User: The target is a hemerythrin-like domain-containing protein from Sphingomonas, possibly a single domain of it.

Target sequence: MPIAKLEREHRRILELAGSLEAIVAGPRPETPGLLMLARWNFTREVLSHLSNDDALVVVPLMGDRRPHIAQLAIQSRAQLRSLYDDFENHMDRWKGLPATTEWSYYRRDVQALIRRLRARIAAEESGIHHFLPVQRADPQPGLPADRRGVATE

Starting minibinder: NKKIEKELKELEKFLLKVEKIKGKDDEDVKFLKKMLKEVKKIAKNSDSPKKVRLLVKDVKDFIESFLN

A model of the two together, with the target as the first chain:
Amino acid sequence: MPIAKLEREHRRILELAGSLEAIVAGPRPETPGLLMLARWNFTREVLSHLSNDDALVVVPLMGDRRPHIAQLAIQSRAQLRSLYDDFENHMDRWKGLPATTEWSYYRRDVQALIRRLRARIAAEESGIHHFLPVQRADPQPGLPADRRGVATE
Amino acid sequence: NKKIEKELKELEKFLLKVEKIKGKDDEDVKFLKKMLKEVKKIAKNSDSPKKVRLLVKDVKDFIESFLN
Repeated sequence: MPIAKLEREHRRILELAGSLEAIVAGPRPETPGLLMLARWNFTREVLSHLSNDDALVVVPLMGDRRPHIAQLAIQSRAQLRSLYDDFENHMDRWKGLPATTEWSYYRRDVQALIRRLRARIAAEESGIHHFLPVQRADPQPGLPADRRGVATE
Repeated sequence: NKKIEKELKELEKFLLKVEKIKGKDDEDVKFLKKMLKEVKKIAKNSDSPKKVRLLVKDVKDFIESFLN
């Protein structure tokens, strides 16, 4: 189901965020390799997830018949777009290994970005994911009782 | 997208320059090759142009950081 996939993506993102955080919390590395790998894995997984989240959660719920849920999805999409923009600005600002004089600024920017991402993940799992029909309410083929009864045989 | 495919081919050329400088067995060269392979796959299979553009840009920036 889409929710299970999205929450597995959340767990992977949180793992990758922790790895990147550990690197930026320490001294500036002497070579770029470990930072490059951690940043690439994190960025790739996050950007893929934000695309999936938009398509599988946010856009579908913007069309929900319940006005309060549709409005929450609209607000969530605005936050999602803002987070995409934050990632783009971050990537544009920090190319390669940041200079020694900029390492503490880079650390701060990474920590802020990860904090925003964690907050969104927590909010989604405690809120908007519960409104996804199973979760979709679209017609399920074959759910007259005969299909269900056949499966128990 | 033909525009993204042309950019990816250019990045292959830049990666070859990095490989020439650092050597085929260099760990950074190995990472760059893996990144380029992954972004090619994403570009071919993704329906998110913004995601693809950002990831291609990220690989480009990494490759260029070794070429000054």

What does the site look like?

Expert: It is mostly helical. One stretch of the target presents Pro32, Gly33, Met36, Leu37, Arg39, Trp40, Thr43, Arg44, Leu47 and Ser48. Another supplies Tyr84, Asp85, Glu88, Met91 and Asp92, followed by a loop with Lys95 and Gly96. The binder meets this mix of greasy and charged surface with its second and third helices.

All structures and outcomes here are computed, with each effect judged by comparing predicted interfaces rather than by measurement. Each candidate is set against the reference, meaning the best design so far.

User: What happens with Arg53 to Glu and Ser65 to Asn in the binder?

Expert: The pair is predicted to diminish binding. Both sit on the third helix. Arg53 only grazes the target's Glu88, and Glu53 finds no stable partner. Asn65 rests more fully against the target's Gly96 than serine does, and binder Lys57 is no longer near the like-charged target Lys95. Those apparent gains may be outweighed by placing a negative charge near an acidic patch.

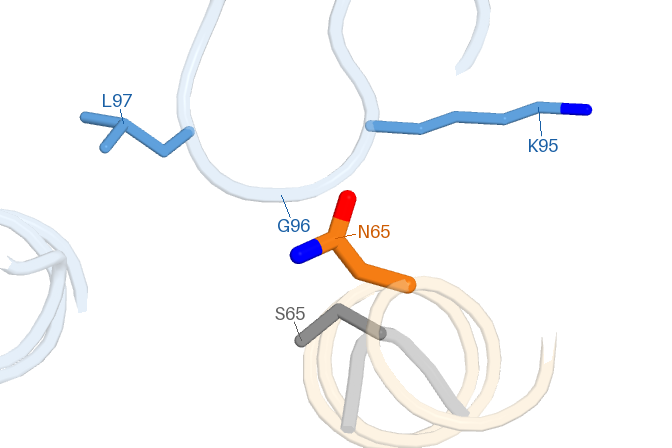
Ser65 to Asn beside target Lys95, Gly96 and Leu97, with the old side chain in gray, the new one in orange and the target's residues in blue. Throughout, dashed lines are the polar contacts of just the one model drawn; a bond that most other predictions lack is treated as absent in the text.

User: And Leu55 to Gly with Lys57 to Arg?

Expert: Computed binding goes down sharply. In the reference, Leu55 nestles among the target's Trp40, Thr43, Arg44 and Leu47, while Lys57 forms a salt bridge with target Asp92. The candidate has no reliable bound arrangement. Arginine keeps the charge, whereas glycine removes a central side chain and tends to loosen helices, so glycine is the likelier cause.

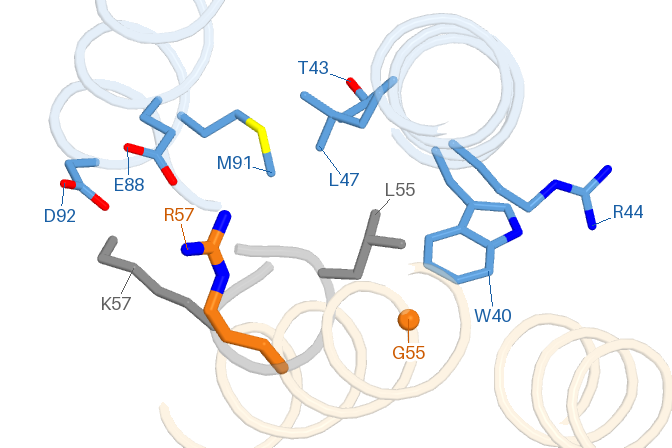
Leu55 to Gly and Lys57 to Arg, with target Trp40, Thr43, Arg44, Leu47 and Asp92.

User: How about Arg53 to His with Phe62 to Tyr?

Expert: This is expected to reduce affinity. His53 gives up the light touch on target Glu88. Phe62, farther along the third helix, lies against the target's Met36 and Arg39, but Tyr62 keeps only Met36. Either loss could matter.

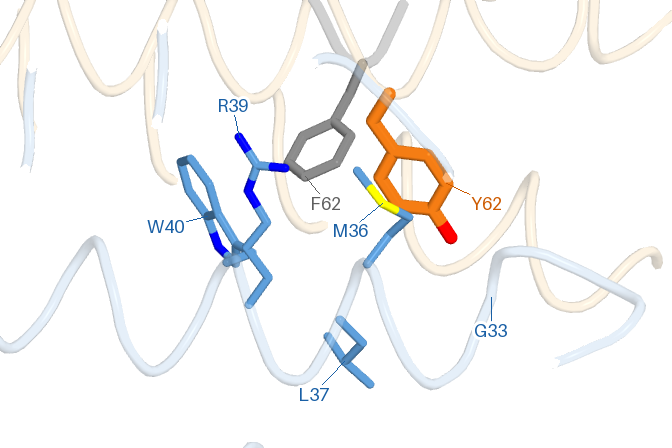
Phe62 to Tyr, with target Met36, Arg39 and Trp40.

User: What do Lys50 to Leu and Leu55 to Ile do?

Expert: Together they are predicted to diminish binding. Leu50 still leans on the target's Tyr84 but cannot make lysine's salt bridge to Asp85. Ile55 retains target Trp40 and Arg44 while losing Thr43 and Leu47. Isoleucine branches closer to the backbone than leucine, so it may fill this spot less well despite being the same size.

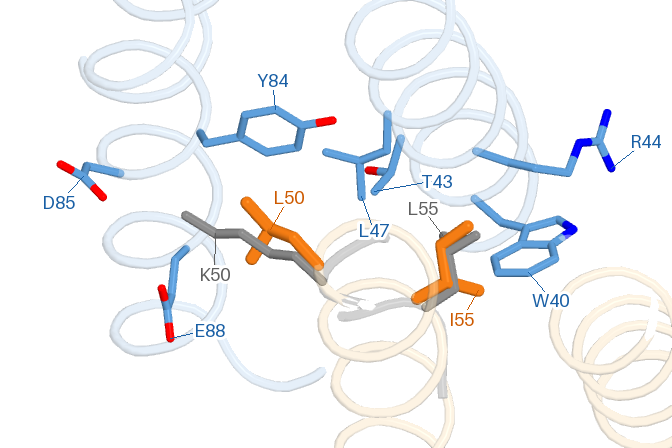
Leu55 to Ile and Lys50 to Leu, with target Trp40, Thr43, Leu47, Tyr84 and Asp85.

User: Suppose Asp61 goes to Glu and Ser65 to Lys.

Expert: Computed binding goes down steeply. In the reference, Asp61 rests against Lys95 in the target's loop, and Ser65 brushes Gly96. The candidate cannot be placed with confidence. Lys65 might be repelled by target Lys95, but the original contacts do not explain so large a drop.

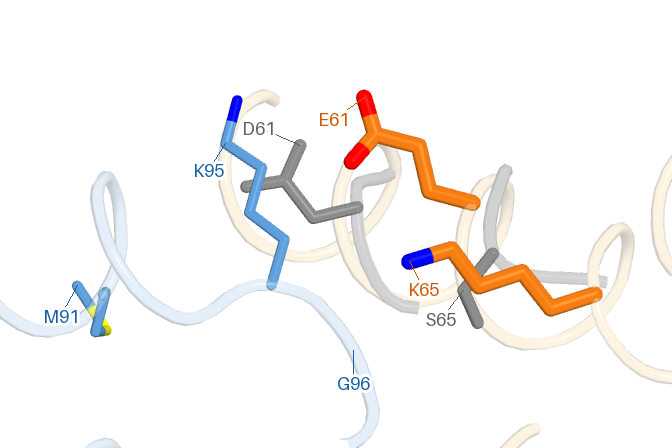
Asp61 to Glu and Ser65 to Lys, with target Met91, Lys95 and Gly96.

User: What about Val39 to Ile with Leu54 to Met?

Expert: They are expected to reduce affinity greatly. Val39, on the binder's second helix, touches the target's Trp40, while Leu54 on the third sits among target Leu47, Tyr84 and Glu88. Both changes preserve hydrophobic character, yet no dependable complex emerges. Shape may be tightly constrained at one position or both.

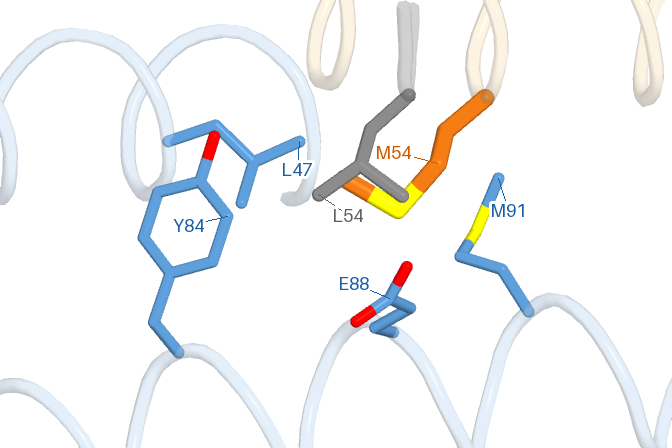
Leu54 to Met, with target Leu47, Tyr84, Glu88 and Met91.

User: How do Lys50 to Gln and Leu55 to Phe fare?

Expert: Computed binding goes down by a wide margin, and the binder's placement becomes uncertain. Glutamine lacks the charge that pairs Lys50 with target Asp85, and phenylalanine may crowd leucine's space between target Trp40 and Leu47. Smaller, differently branched and larger residues at binder position 55 all accompany predicted losses, though always alongside another change.

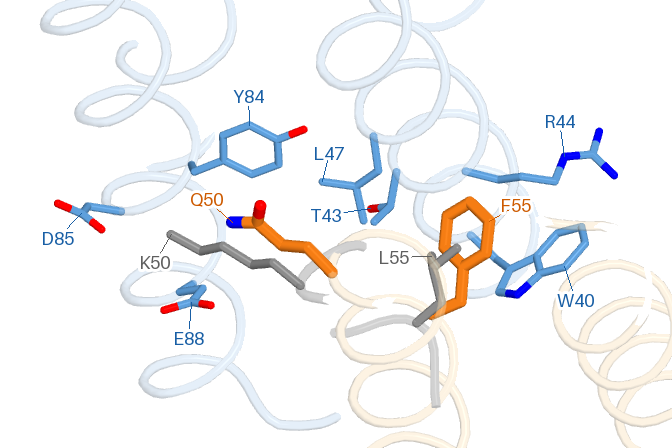
Leu55 to Phe and Lys50 to Gln, with target Trp40, Arg44, Leu47, Tyr84 and Asp85.

User: What does Phe62 to Tyr do alone?

Expert: It is predicted to diminish binding. The ring keeps the target's Met36 and picks up Pro32, but again leaves Arg39. The only chemical difference is a hydroxyl, which probably shifts the ring from a better resting place. This change could therefore account for the earlier result with His53.

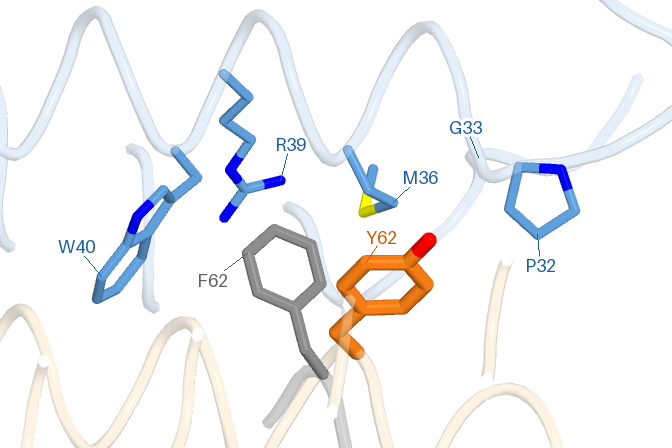
Phe62 to Tyr, with target Pro32, Met36 and Arg39.

User: And Met35 to Phe?

Expert: That is expected to reduce affinity severely. Met35 reaches from the second helix to the target's Met36 and Trp40. With phenylalanine, no trustworthy binding position is found. A slender, flexible chain can mould itself to such neighbours, and a rigid ring probably cannot.

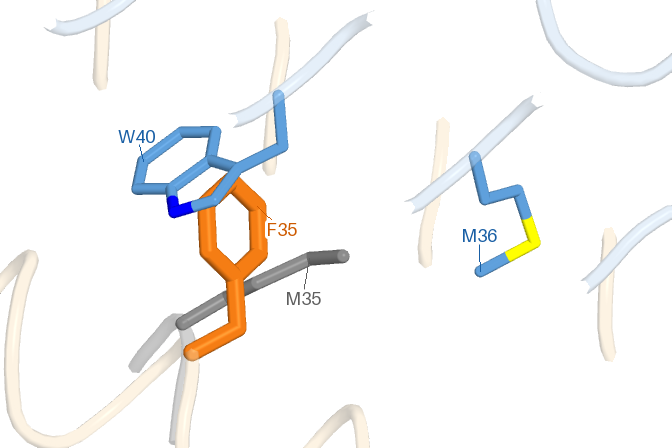
Met35 to Phe, laid onto the earlier design's pose, with target Met36 and Trp40.

User: What comes of Lys57 to Phe?

Expert: Computed binding goes down. The salt bridge with target Asp92 disappears, and the ring makes no lasting contact in its place. Binder Leu32 gains a contact with target Met36, evidently too little to compensate. The pairing with Asp92 seems worth lysine's proximity to the target's positive Lys95.

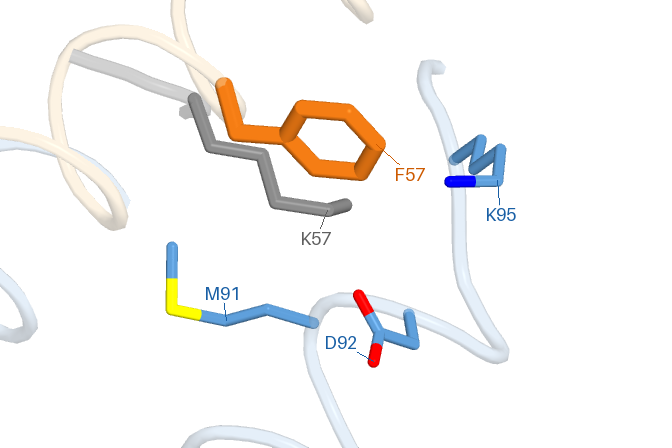
Lys57 to Phe, with target Met91, Asp92 and Lys95.

User: How about Leu54 to Tyr with Asp58 to Asn?

Expert: The combination is predicted to diminish binding. Tyr54 keeps leucine's partners, adds target Met91 and hydrogen-bonds to Glu88. Binder Asp28 also gains a hydrogen bond to the backbone of target Gly33. However, Asn58 keeps only Met91, where aspartate also touches the target's Trp40. That loss, or the missing negative charge, may outweigh the additions, so a busier interface need not be a better one.

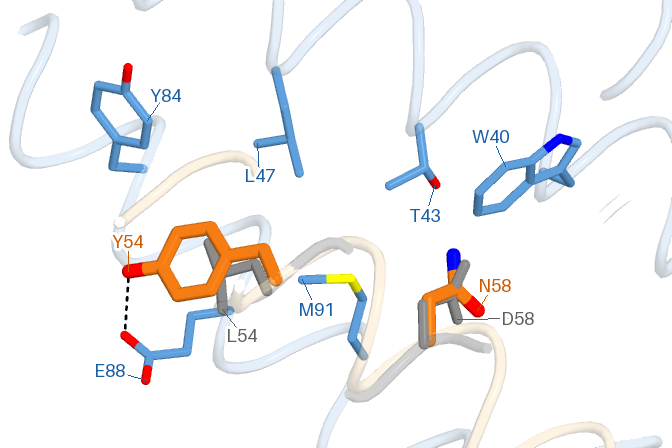
Leu54 to Tyr and Asp58 to Asn, with target Trp40, Leu47, Tyr84, Glu88 and Met91.

User: What if Met35 to Phe comes with Glu38 to Asp?

Expert: Computed binding goes down heavily, with no credible complex. In the reference, Glu38 hydrogen-bonds to the target's Trp40 and forms a salt bridge with Arg44. The shorter aspartate might struggle to reach them, but Phe35 alone gives a similar predicted drop, so aspartate's own effect is unknown.

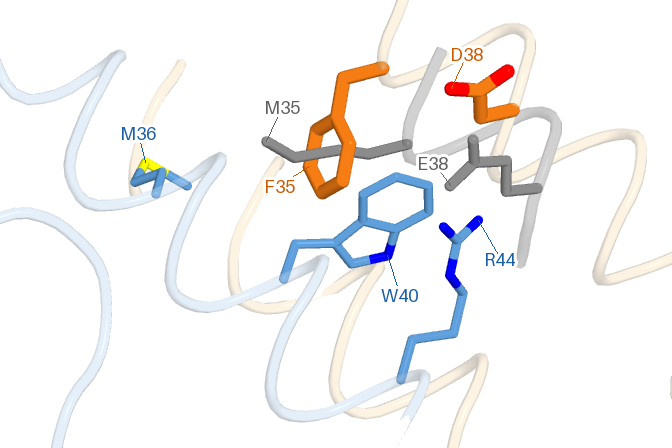
Glu38 to Asp and Met35 to Phe, with target Met36, Trp40 and Arg44.

User: What about Phe31 to Thr with Lys51 to Glu?

Expert: This pair is predicted to boost binding greatly, and the candidate becomes the reference. On the second helix, Phe31 lies against the target's Gly33 and Leu37, whereas the smaller Thr31 meets Met36 and Leu37. Nearby, binder Asp28 gains a hydrogen bond to the backbone of target Gly33, and binder Leu32 reaches Met36. Removing the ring may let this end of the helix settle closer.

On the third helix, Lys51 touches the target's Leu47 and Ser48, and Glu51 keeps Ser48. A negative charge may suit the neighbourhood of target Arg44, although no salt bridge appears. Neither change is tested alone, so the credit stays with the pair.

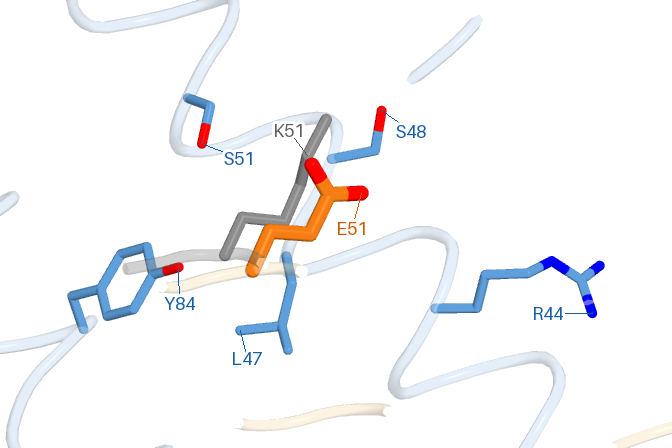
Lys51 to Glu, with target Arg44, Leu47, Ser48 and Ser51.

User: With Thr31 and Glu51 in place, what does Met35 to Phe do?

Expert: It is again expected to reduce affinity drastically. Methionine still lies against target Met36 and Trp40 in the reference, and the ring again leaves the binding arrangement unresolved. Shrinking binder residue 31, one turn away, apparently makes no room for it.

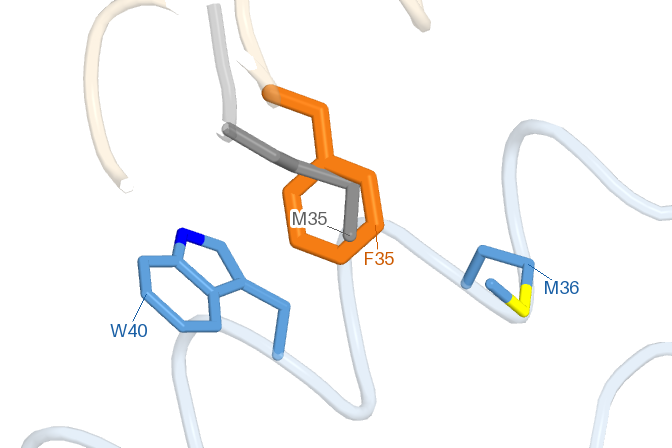
Met35 to Phe, with target Met36 and Trp40.

User: And Asp28 to Glu with Asp61 to Trp?

Expert: Computed binding goes down. Glu28 keeps the target's Pro32 and the backbone hydrogen bond to Gly33, but trades packing on Met36 for packing on Gly33. Trp61 extends beyond aspartate's contact with target Lys95 to reach Met91 and Asp92. Meanwhile, binder Lys57 gains a salt bridge to target Glu88, and binder Leu54 loses target Tyr84. These mixed shifts do not single out a cause.

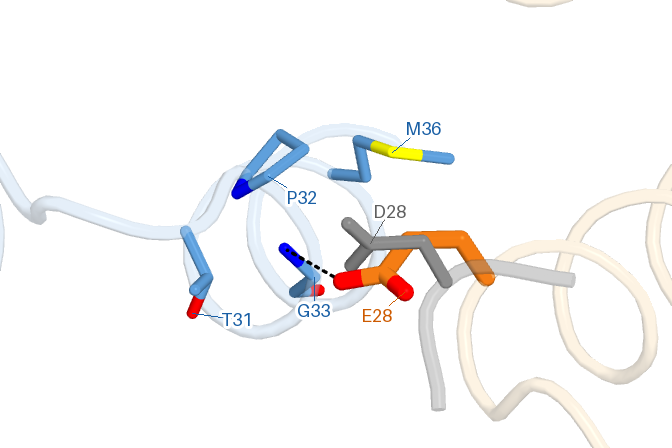
Asp28 to Glu, with the target's Thr31, Pro32, Gly33 and Met36.

User: What happens with Glu38 to Lys and the binder's Ser48 to Leu?

Expert: They are predicted to diminish binding substantially. Lys38 loses glutamate's hold on the target's Trp40 and Arg44. Ser48, in a binder loop, only skims target Ser51 and Tyr84, and leucine has no consistent contact there.

The whole binder shifts. Its Asp28 loses the hydrogen bond and its Thr31 leaves target Met36 and Leu37. Instead, its Glu5 pairs with target Arg44, and its Leu8 and Leu11 meet Trp40. Reversing the charge opposite Arg44 is the more plausible trigger.

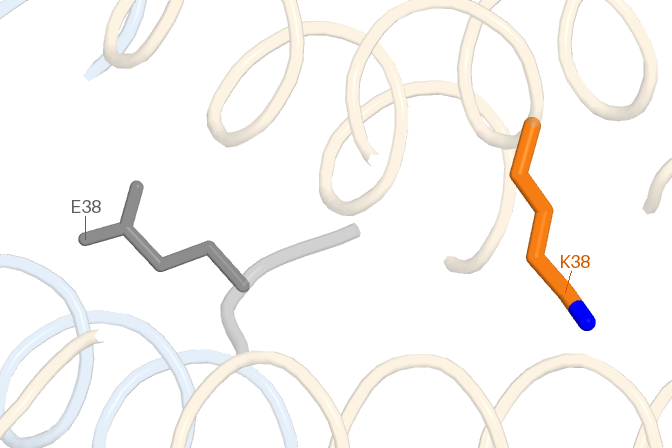
Glu38 to Lys, with the old binder laid onto the new pose and no target residue near enough to draw.

User: What does Asp61 to Tyr do?

Expert: It is expected to enhance affinity, and it is carried forward. Where aspartate rests only on target Lys95, tyrosine also covers Met91 and Asp92 and hydrogen-bonds to Asp92. Binder Lys57 additionally packs against target Glu88 and forms a salt bridge with it.

The ring probably supplies useful surface while removing a negative charge near Asp92. Tryptophan reaches the same residues without that hydrogen bond, so the hydroxyl may matter, although Glu28 clouds the comparison.

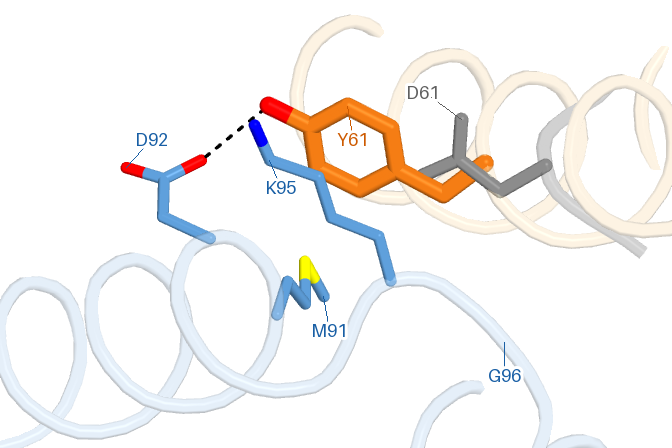
Asp61 to Tyr, with target Met91, Asp92, Lys95 and Gly96.

User: Which design comes out best overall?

Expert: The one carrying Phe31 to Thr, Lys51 to Glu and Asp61 to Tyr. Its computed binding goes up greatly from the start, and its interface is predicted with confidence.

Final sequence: NKKIEKELKELEKFLLKVEKIKGKDDEDVKTLKKMLKEVKKIAKNSDSPKEVRLLVKDVKYFIESFLN

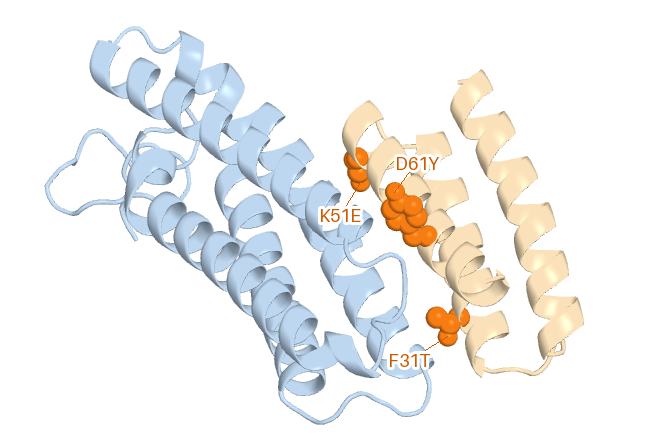
The final complex, with the target in pale blue, the binder in pale orange and the side chains that differ from the start as orange spheres.

User: So what does this target want from a binder?

Expert: The predictions favor a closely fitted hydrophobic core over the target's Met36, Trp40 and Leu47. On the binder, that means flexible Met35 and unmodified Phe62, and probably Val39, Leu54 and Leu55, which are only changed in pairs.

Around the core, they favor complementary charges. In the final model, binder Glu38 pairs with target Arg44, binder Asp58 with target Arg39, and binder Arg53 and Lys57 with the acidic patch of Glu88 and Asp92. At the edges, they favor small Thr31 together with Glu51, with binder Asp28 bonding to the target backbone, and Tyr61 lying across target Met91, Asp92 and Lys95.

They argue most directly against phenylalanine at binder positions 35 and 57 and tyrosine at 62. With less certainty, they also argue against reshaping Leu55 or reversing the charge at 38 or 53.